The binder covers a patch of its target where the edge of a β-sheet meets neighbouring helices. The sheet side offers greasy side chains, a tyrosine and an asparagine. Lysines and an arginine make much of the patch positively charged, and a helix adds a glutamate. The target is the large ribosomal subunit protein uL23 from Bilateria, a component of the ribosome, and the sequence shown may be only one domain of it. Every statement about structure or binding here comes from computer prediction, not from laboratory measurement.

Target sequence: MDKCSNDSRIKDGMLDHYAIIKFPLTTVSAMKEIEDNNTLVFIVDVKANKHQIKQAVKKLYDIDVAKGNTLIRPDGEKKAYVRLAPDYDALDVANKIGII

Starting binder sequence: SRLYRILDRAKRRIKERYPDVQVEFAPREYRGGNYINVYLVDKNGRAVDFAFPYEDEDELYDDLLDITFRVLRVDLGLQ

Predicted starting complex, target first:
Amino acid sequence: MDKCSNDSRIKDGMLDHYAIIKFPLTTVSAMKEIEDNNTLVFIVDVKANKHQIKQAVKKLYDIDVAKGNTLIRPDGEKKAYVRLAPDYDALDVANKIGII
Amino acid sequence: SRLYRILDRAKRRIKERYPDVQVEFAPREYRGGNYINVYLVDKNGRAVDFAFPYEDEDELYDDLLDITFRVLRVDLGLQ
């Protein structure tokens, strides 16, 4: 049986090296988004569009996403606001992934 | 044009909610995409700015409003 290690671009390890989602924000404003708007806030790859970000969050955390919106900060980083589907609670997800 | 009509609508809607906030939307086109540069100044002179990337004018009004209201509330502390 041949171990196919040559095409790791589509494996979970490849996502960890070049992942669209860099890290969640834990600022006061990001915590407010979790509580008030059912929304997680991430710093993401500046090249990623809203569709790619939504899919990455869905895959990484095994949740449904209702909407993604983004902005680019003056420092060049892209911030993503990811509103979860109504049947998911951002506070519970944040607790599970260690943001809080 | 449709773009400037959308931006004017968004500016008017923001001014309805926050009459003392100065709002500037400046469209930019760069090889990788379309952006709205957003500049916001509150009544005390505090300013924030960011670039808003978009692909589709059909969703631009709602998405630009959503992100701008969020910044006004969170970064400028407005109600």
């Amino acid at each position: 049986m041949d171990k196919c290690s040559n095409d790791s671009r589509i494996k979970d390890g490849m996502l960890d090296h070049y992942a669209i989602i860099k890290f969640p924000l834990t600022t006061v404003s990001a915590m407010k988004e979790i509580e008030d708007n059912n929304t997680l806030v991430f710093i993401v790859d500046v090249k990623a569009n809203k569709h790619q970000i939504k899919q990455a969050v869905k895959k990484l955390y095994d949740i449904d996403v209702a909407k993604g919106n983004t902005l680019i900060r003056p420092d060049g980083e892209k911030k993503a606001y990811v509103r979860l589907a109504p049947d998911y609670d951002a506070l519970d997800v944040a607790n599970k992934i260690g943001i809080i | 044009s449709r773009l400037y009509r959308i931006l004017d609508r968004a500016k008017r809607r923001i001014k309805e909610r926050y009459p003392d906030v100065q709002v500037e939307f400046a469209p930019r086109e760069y090889r990788g995409g379309n952006y709205i540069n957003v500049y916001l100044v509150d009544k005390n002179g505090r300013a924030v700015d960011f670039a808003f990337p978009y692909e589709d004018e059909d969703e631009l009004y709602d998405d630009l409003l959503d992100i701008t209201f969020r910044v006004l509330r969170v970064d400028l502390g407005l109600q």

The starting binder, a 79-residue minibinder, uses two elements. On its third strand, Phe50 lies against the target's Leu71, and Ala51 pairs backbone to backbone with the target's Ile72. On its second helix, Glu59 and Asp63 form salt bridges with target lysines, Ile67 fills a greasy spot, and Arg70 reaches the target's Glu33 and Tyr81.

Each step edits the parent sequence, meaning the best design so far. Edits are carried forward only when the prediction improves.

## Step 1: A51F

Problem: Position 51 is on the binder's third strand. After A51F, how well is this binder predicted to bind?

Solution: Probably about as well as before, so the parent sequence keeps Ala51. Ala51 meets the target's Ile72 through a backbone-to-backbone hydrogen bond. Phe51 keeps that bond and also lays its ring on Ile72. The added greasy contact suits an isoleucine, but on its own it brings no predicted gain.

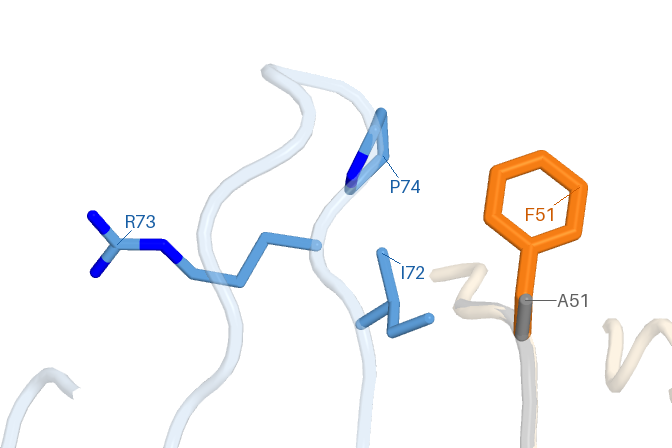
Close-up of A51F, with the old side chain gray, the new one orange and the target's Ile72, Arg73 and Pro74 blue. In every panel, a dashed line is a polar contact in that particular model; only those that persist from model to model count as bonds in the text.

## Step 2: R70E

Problem: Position 70 is on the binder's second helix. How is the predicted favourability of binding affected by R70E?

Solution: It is essentially unaffected, and the parent sequence keeps Arg70. Arg70 forms a salt bridge with the target's Glu33 and rests on its Tyr81, but sits close to the target's Arg83, which has the same charge. Glu70 still rests on Tyr81 and loses the salt bridge. Perhaps losing an attraction and a repulsion together leaves little net change.

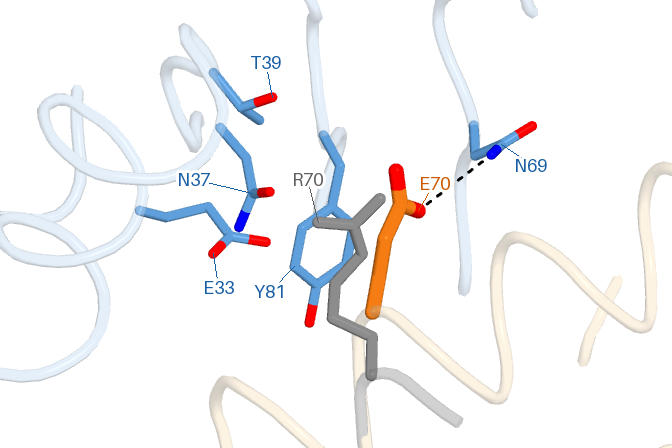
Close-up of R70E with the target's Glu33, Asn37, Thr39, Asn69 and Tyr81.

## Step 3: A51G, F52L and I67V

Problem: Two edits fall on the third strand and one on the second helix. How would you characterise the predicted impact of A51G, F52L and I67V together on the bound state?

Solution: The bound state is predicted to be about as stable as before, and none of the three is carried forward. Gly51 keeps the backbone bond to the target's Ile72. Residue 52 has only a marginal contact with the target, as Phe or as Leu. Val67 still covers the target's Asn69 and Leu71 but loses Ile67's contacts with Thr70 and Tyr81. Valine is smaller yet still greasy, which may be why the change is tolerated, though the three edits cannot be separated.

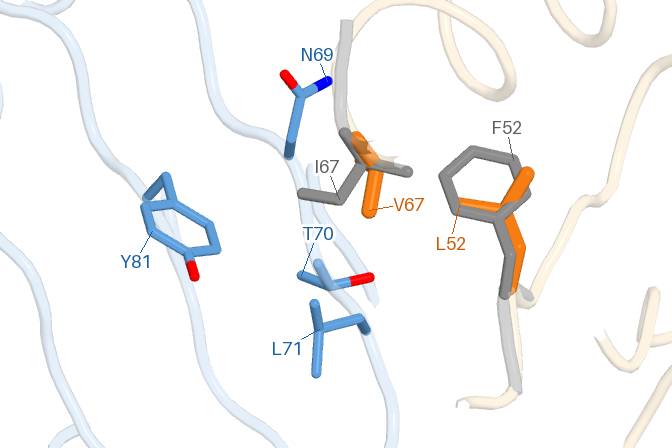
Close-up of I67V and F52L with the target's Asn69, Thr70, Leu71 and Tyr81.

## Step 4: D49P, A51F and D66E

Problem: Two edits are on the third strand and one is on the second helix. Is the binder predicted to bind the target better with D49P, A51F and D66E?

Solution: No, worse, so the parent sequence stands. Yet the contacts look richer. Pro49 now lies against the target's Pro74, where Asp49 had only grazed it, and Phe51 covers Ile72. Glu66 keeps Asp66's hydrogen bond to Asn69 and adds salt bridges with Lys67 and Arg83. One loss is the hydrogen bond from Asp63's backbone to Asn69. The contacts do not clearly explain the result, and no single edit can be blamed.

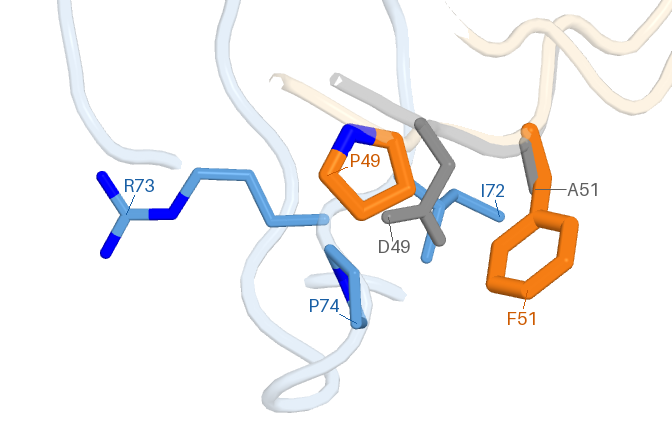
Close-up of A51F and D49P with the target's Ile72, Arg73 and Pro74.

## Step 5: E59R

Problem: Position 59 is on the second helix. Is the E59R variant predicted to strengthen or weaken binding to the target?

Solution: It is predicted to weaken it greatly, and Glu59 stays. In the parent sequence, Glu59 forms a salt bridge with the target's Lys50. With Arg59 the prediction no longer places the binder reliably, so there are no new contacts to read. A likely reason is charge: arginine sets positive against positive beside Lys50.

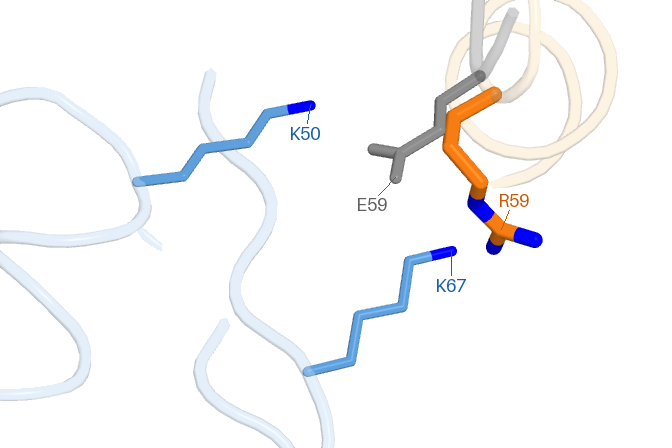
Close-up of E59R with the target's Lys50 and Lys67.

## Step 6: F50T

Problem: Position 50 is on the third strand. Does F50T weaken the predicted interaction between the binder and the target?

Solution: Yes, by a large margin, and Phe50 stays. Its ring lies against the target's Leu71. With Thr50 the model again fails to settle on a trustworthy placement, so no replacement contacts can be described. Threonine is smaller and more polar, and probably a poor substitute for an aromatic ring beside a leucine.

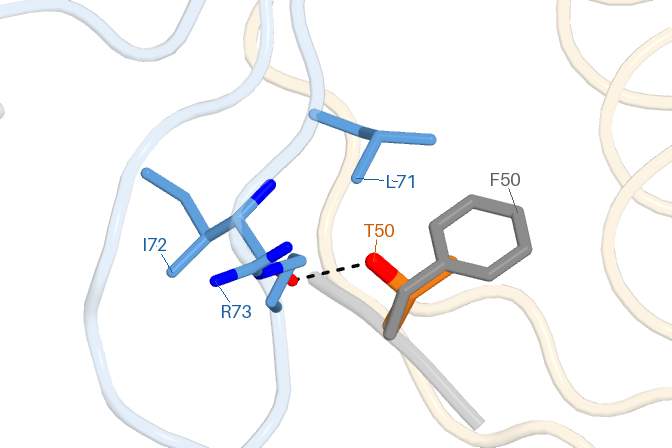
Close-up of F50T with the target's Leu71, Ile72 and Arg73.

## Step 7: L3V

Problem: Position 3 is on the binder's first helix. After L3V, how well is this binder predicted to bind?

Solution: Probably better than before, so Val3 joins the parent sequence. Neither Leu3 nor Val3 has a lasting contact with the target. The contacts therefore offer no explanation, and the gain should not be read as a lesson about the target's surface.

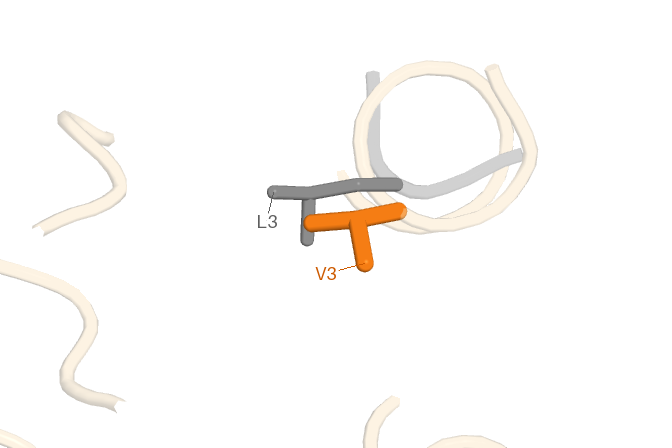
Close-up of L3V, where no target residue is close enough to be drawn.

## Step 8: R70Q

Problem: Position 70 on the second helix is edited again. How is the predicted favourability of binding affected by R70Q?

Solution: It goes up by a large margin, and Gln70 joins the parent sequence. Arg70 had a salt bridge with the target's Glu33 and rested on Tyr81. Gln70 gives up the salt bridge, keeps Tyr81 and gains a hydrogen bond to Asn69. Nearby, binder Asp66 now pairs with the target's Lys67, and Val71 reaches Tyr81. An uncharged, polar side chain plausibly suits the neutral Asn69 and avoids Arg70's closeness to the target's Arg83.

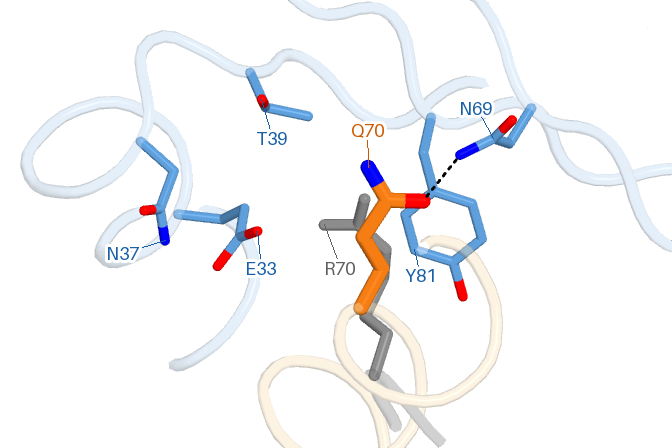
Close-up of R70Q with the target's Glu33, Asn37, Thr39, Asn69 and Tyr81.

## Step 9: E59D

Problem: Position 59 on the second helix now receives a shorter acid. How would you characterise the predicted impact of E59D on the bound state?

Solution: The bound state is predicted to be essentially unaltered, and Glu59 stays. Asp59 loses the salt bridge with the target's Lys50 and finds no lasting contact in its place. It does keep the negative charge, which may be why it is tolerated where arginine was not. The salt bridge itself appears dispensable.

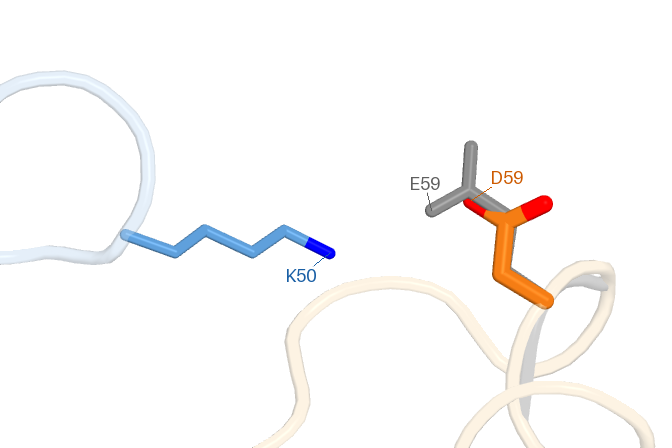
Close-up of E59D with the target's Lys50.

## Step 10: F52H, E55Q and R73W

Problem: The edits fall on the third strand, the loop after it and the second helix. Is the binder predicted to bind the target better with F52H, E55Q and R73W?

Solution: No, much worse, and all three are dropped. His52 gains a hydrogen bond to the backbone of the target's Thr70, and Gln55 makes only slight contact with Asn49 and His51. Arg73 had a salt bridge with the target's Glu33, whereas Trp73 lies on Lys32 and Asp36. Gln70 also loses its hydrogen bond to Asn69. Giving up a charge that matches Glu33 may contribute, but the edits are not isolated.

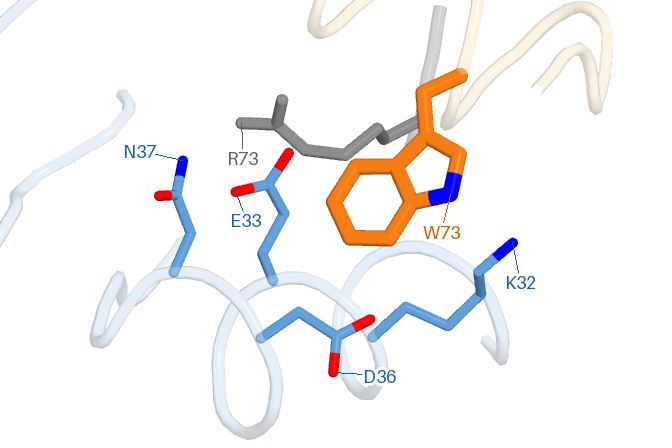
Close-up of R73W with the target's Lys32, Glu33, Asp36 and Asn37.

## Step 11: I67S, R73K and V74D

Problem: All three edits are on the second helix. Is the I67S, R73K and V74D variant predicted to strengthen or weaken binding to the target?

Solution: It is predicted to weaken it greatly, and the parent sequence is unchanged. Ile67 covers the target's Asn69, Leu71 and Tyr81, while Ser67 makes only faint contact there. Lys73 loses the salt bridge with Glu33. Asp74 gains polar contacts with Ser29, Tyr81 and Lys79 but gives up Val74's packing on Ala30 and Val41. Losing greasy surface is a likely factor, though the edits' shares are unknown.

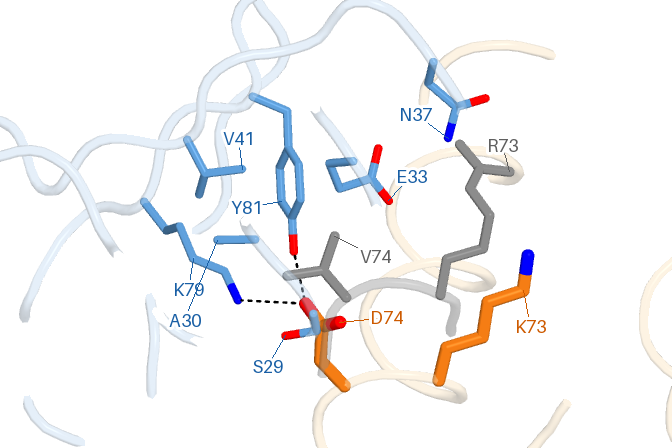
Close-up of V74D and R73K with the target's Ser29, Ala30, Glu33, Asn37, Val41, Lys79 and Tyr81.

## Step 12: Q70V

Problem: Position 70 now receives a greasy side chain. Does Q70V weaken the predicted interaction between the binder and the target?

Solution: Yes, by a large margin, so Gln70 stays. Val70 still rests on the target's Tyr81 but cannot replace Gln70's hydrogen bond to Asn69. The salt bridge between binder Asp66 and the target's Lys67 disappears too. The likely reason is that valine has no polar group to offer Asn69.

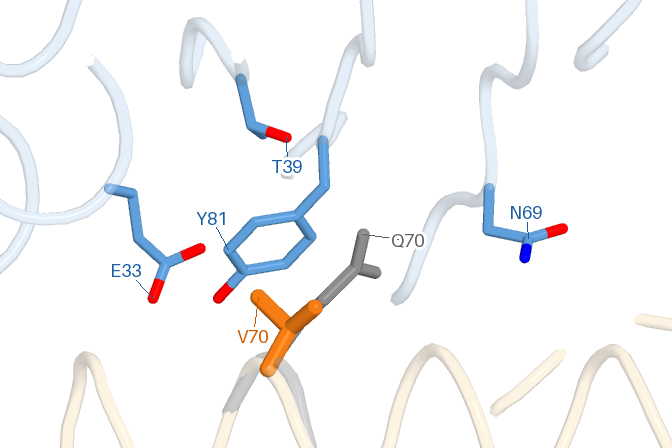
Close-up of Q70V with the target's Glu33, Thr39, Asn69 and Tyr81.

## Step 13: D49N, E55V and D66G

Problem: The edits fall on the third strand, the following loop and the second helix. After D49N, E55V and D66G, how well is this binder predicted to bind?

Solution: Probably far less well than before, and none is kept. Asn49 grazes the target's Pro74 just as Asp49 did, and residue 55 has no lasting contact either way. The clearest direct loss is at position 66, where Asp66's salt bridge with Lys67 gives way to Gly66's slight touch on Asn69. Glycine has no charge to offer a lysine, which may matter here, but the group was tried only as a whole.

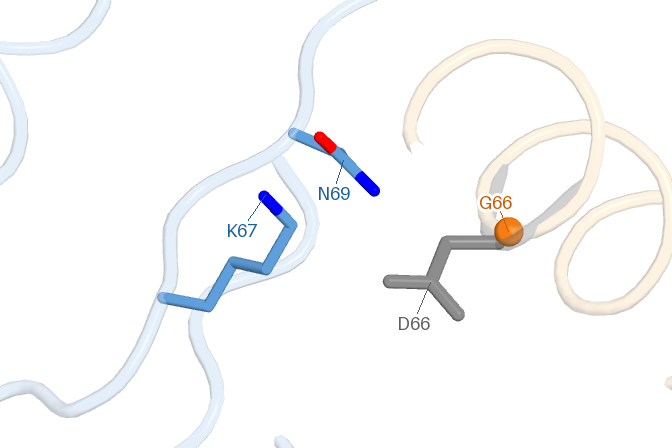
Close-up of D66G with the target's Lys67 and Asn69.

## Step 14: Q70L

Problem: Position 70 is offered a larger greasy side chain than valine. How is the predicted favourability of binding affected by Q70L?

Solution: It goes down by a large margin, and Gln70 stays. Leu70 keeps the contact with the target's Tyr81 but loses the hydrogen bond to Asn69, as valine did. Val71 and Val74 of the binder also let go of Tyr81. Extra greasy bulk evidently does not make up for the missing polar group.

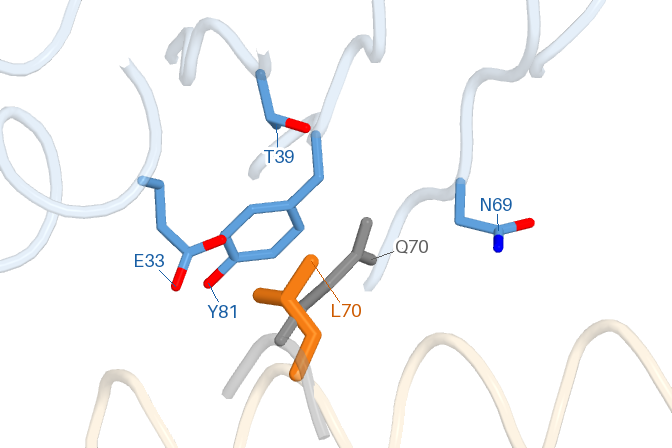
Close-up of Q70L with the target's Glu33, Thr39, Asn69 and Tyr81.

## Step 15: D49P, A51F and F52M

Problem: All three edits are on the third strand. How would you characterise the predicted impact of D49P, A51F and F52M on the bound state?

Solution: The bound state is predicted to be stabilised, and all three join the parent sequence. Pro49 lies against the target's Pro74, and Phe51 covers Ile72 while keeping the backbone bond. Met52, like Phe52, only skims Thr70. More nonpolar contact along this edge is a plausible reason. D49P and A51F also appeared in step 4's weaker group, but there they came with D66E and a different parent sequence, so their own effect remains unsettled.

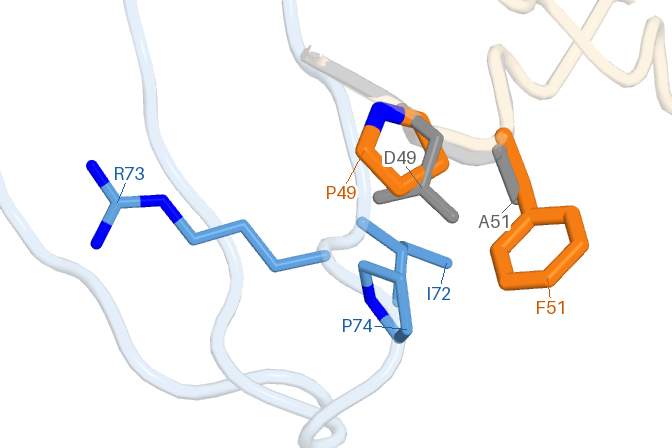
Close-up of A51F and D49P with the target's Ile72, Arg73 and Pro74.

## Step 16: Q70S

Problem: Position 70 now receives a small polar side chain. Is the binder predicted to bind the target better with Q70S?

Solution: No, much worse, and Gln70 stays. Ser70 still touches the target's Tyr81 but loses the hydrogen bond to Asn69. Serine is polar, so polarity alone is not enough; its side chain is probably too short to do glutamine's job.

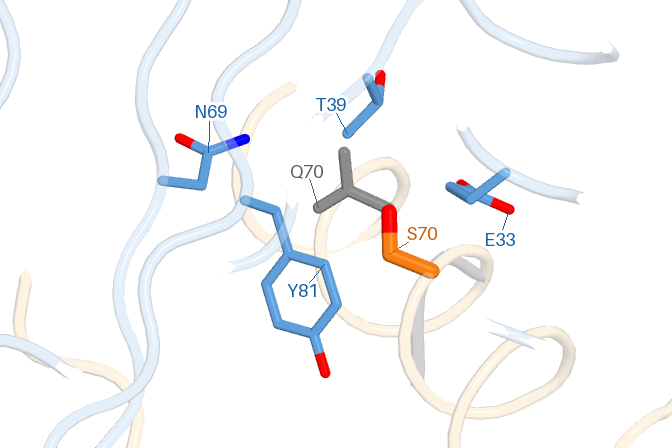
Close-up of Q70S with the target's Glu33, Thr39, Asn69 and Tyr81.

## Step 17: D63Q, V74K and G77F

Problem: Two edits are on the second helix and one is in the loop beyond it. Is the D63Q, V74K and G77F variant predicted to strengthen or weaken binding to the target?

Solution: It is predicted to weaken it greatly, and none is kept. Asp63 forms salt bridges with the target's Lys50 and Lys67, while the uncharged Gln63 only brushes Lys50 and Asn69. Lys74 gains a salt bridge with Asp36 but loses Val74's packing on Ala30, Glu33 and Tyr81. Phe77 finds no lasting contact. Lost charge pairing and lost greasy contact may both count, but the group does not separate them.

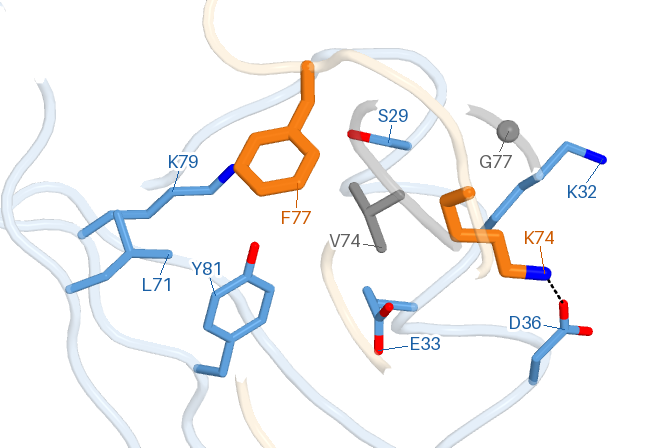
Close-up of V74K and G77F, with the old binder laid onto the new pose and the target's Ser29, Lys32, Glu33, Asp36, Leu71, Lys79 and Tyr81.

## The final design

The best design is the one reached at step 15, carrying L3V, D49P, A51F, F52M and R70Q. It is predicted to bind far better than the start.

Final binder sequence: SRVYRILDRAKRRIKERYPDVQVEFAPREYRGGNYINVYLVDKNGRAVPFFMPYEDEDELYDDLLDITFQVLRVDLGLQ

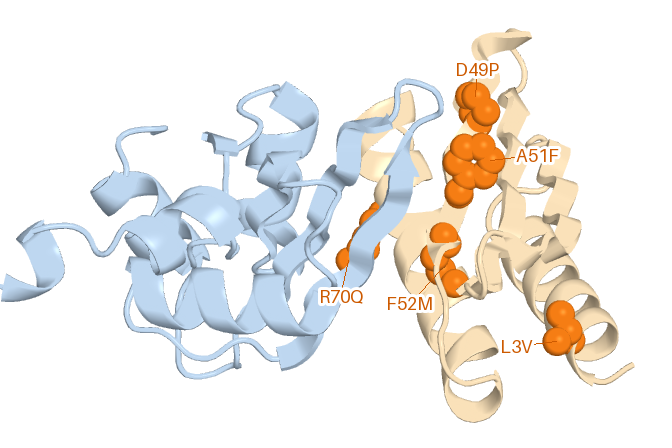
The whole final complex, with the target pale blue, the binder pale orange and the side chains that differ from the start as orange spheres.

## What this target wants from a binder

The predictions favor glutamine at position 70, the most thoroughly tested site. It reaches the target's Asn69 while resting on Tyr81. Valine, leucine and serine keep Tyr81 but lose Asn69, and all fall far behind.

On the strand, they favor an aromatic ring at position 50 against Leu71. Nonpolar side chains at 49 and 51, beside Pro74 and Ile72, look helpful in the final combination, but A51F alone changed little.

On the helix, they favor negative charge facing Lys50 and Lys67. At position 59 either acid serves, and arginine should be avoided. Acids at 63 and 66 look valuable, though their replacements were tested only in groups. So were those at 67, 73 and 74, where the safer choices are a greasy residue at 67, arginine at 73 near Glu33, and valine at 74.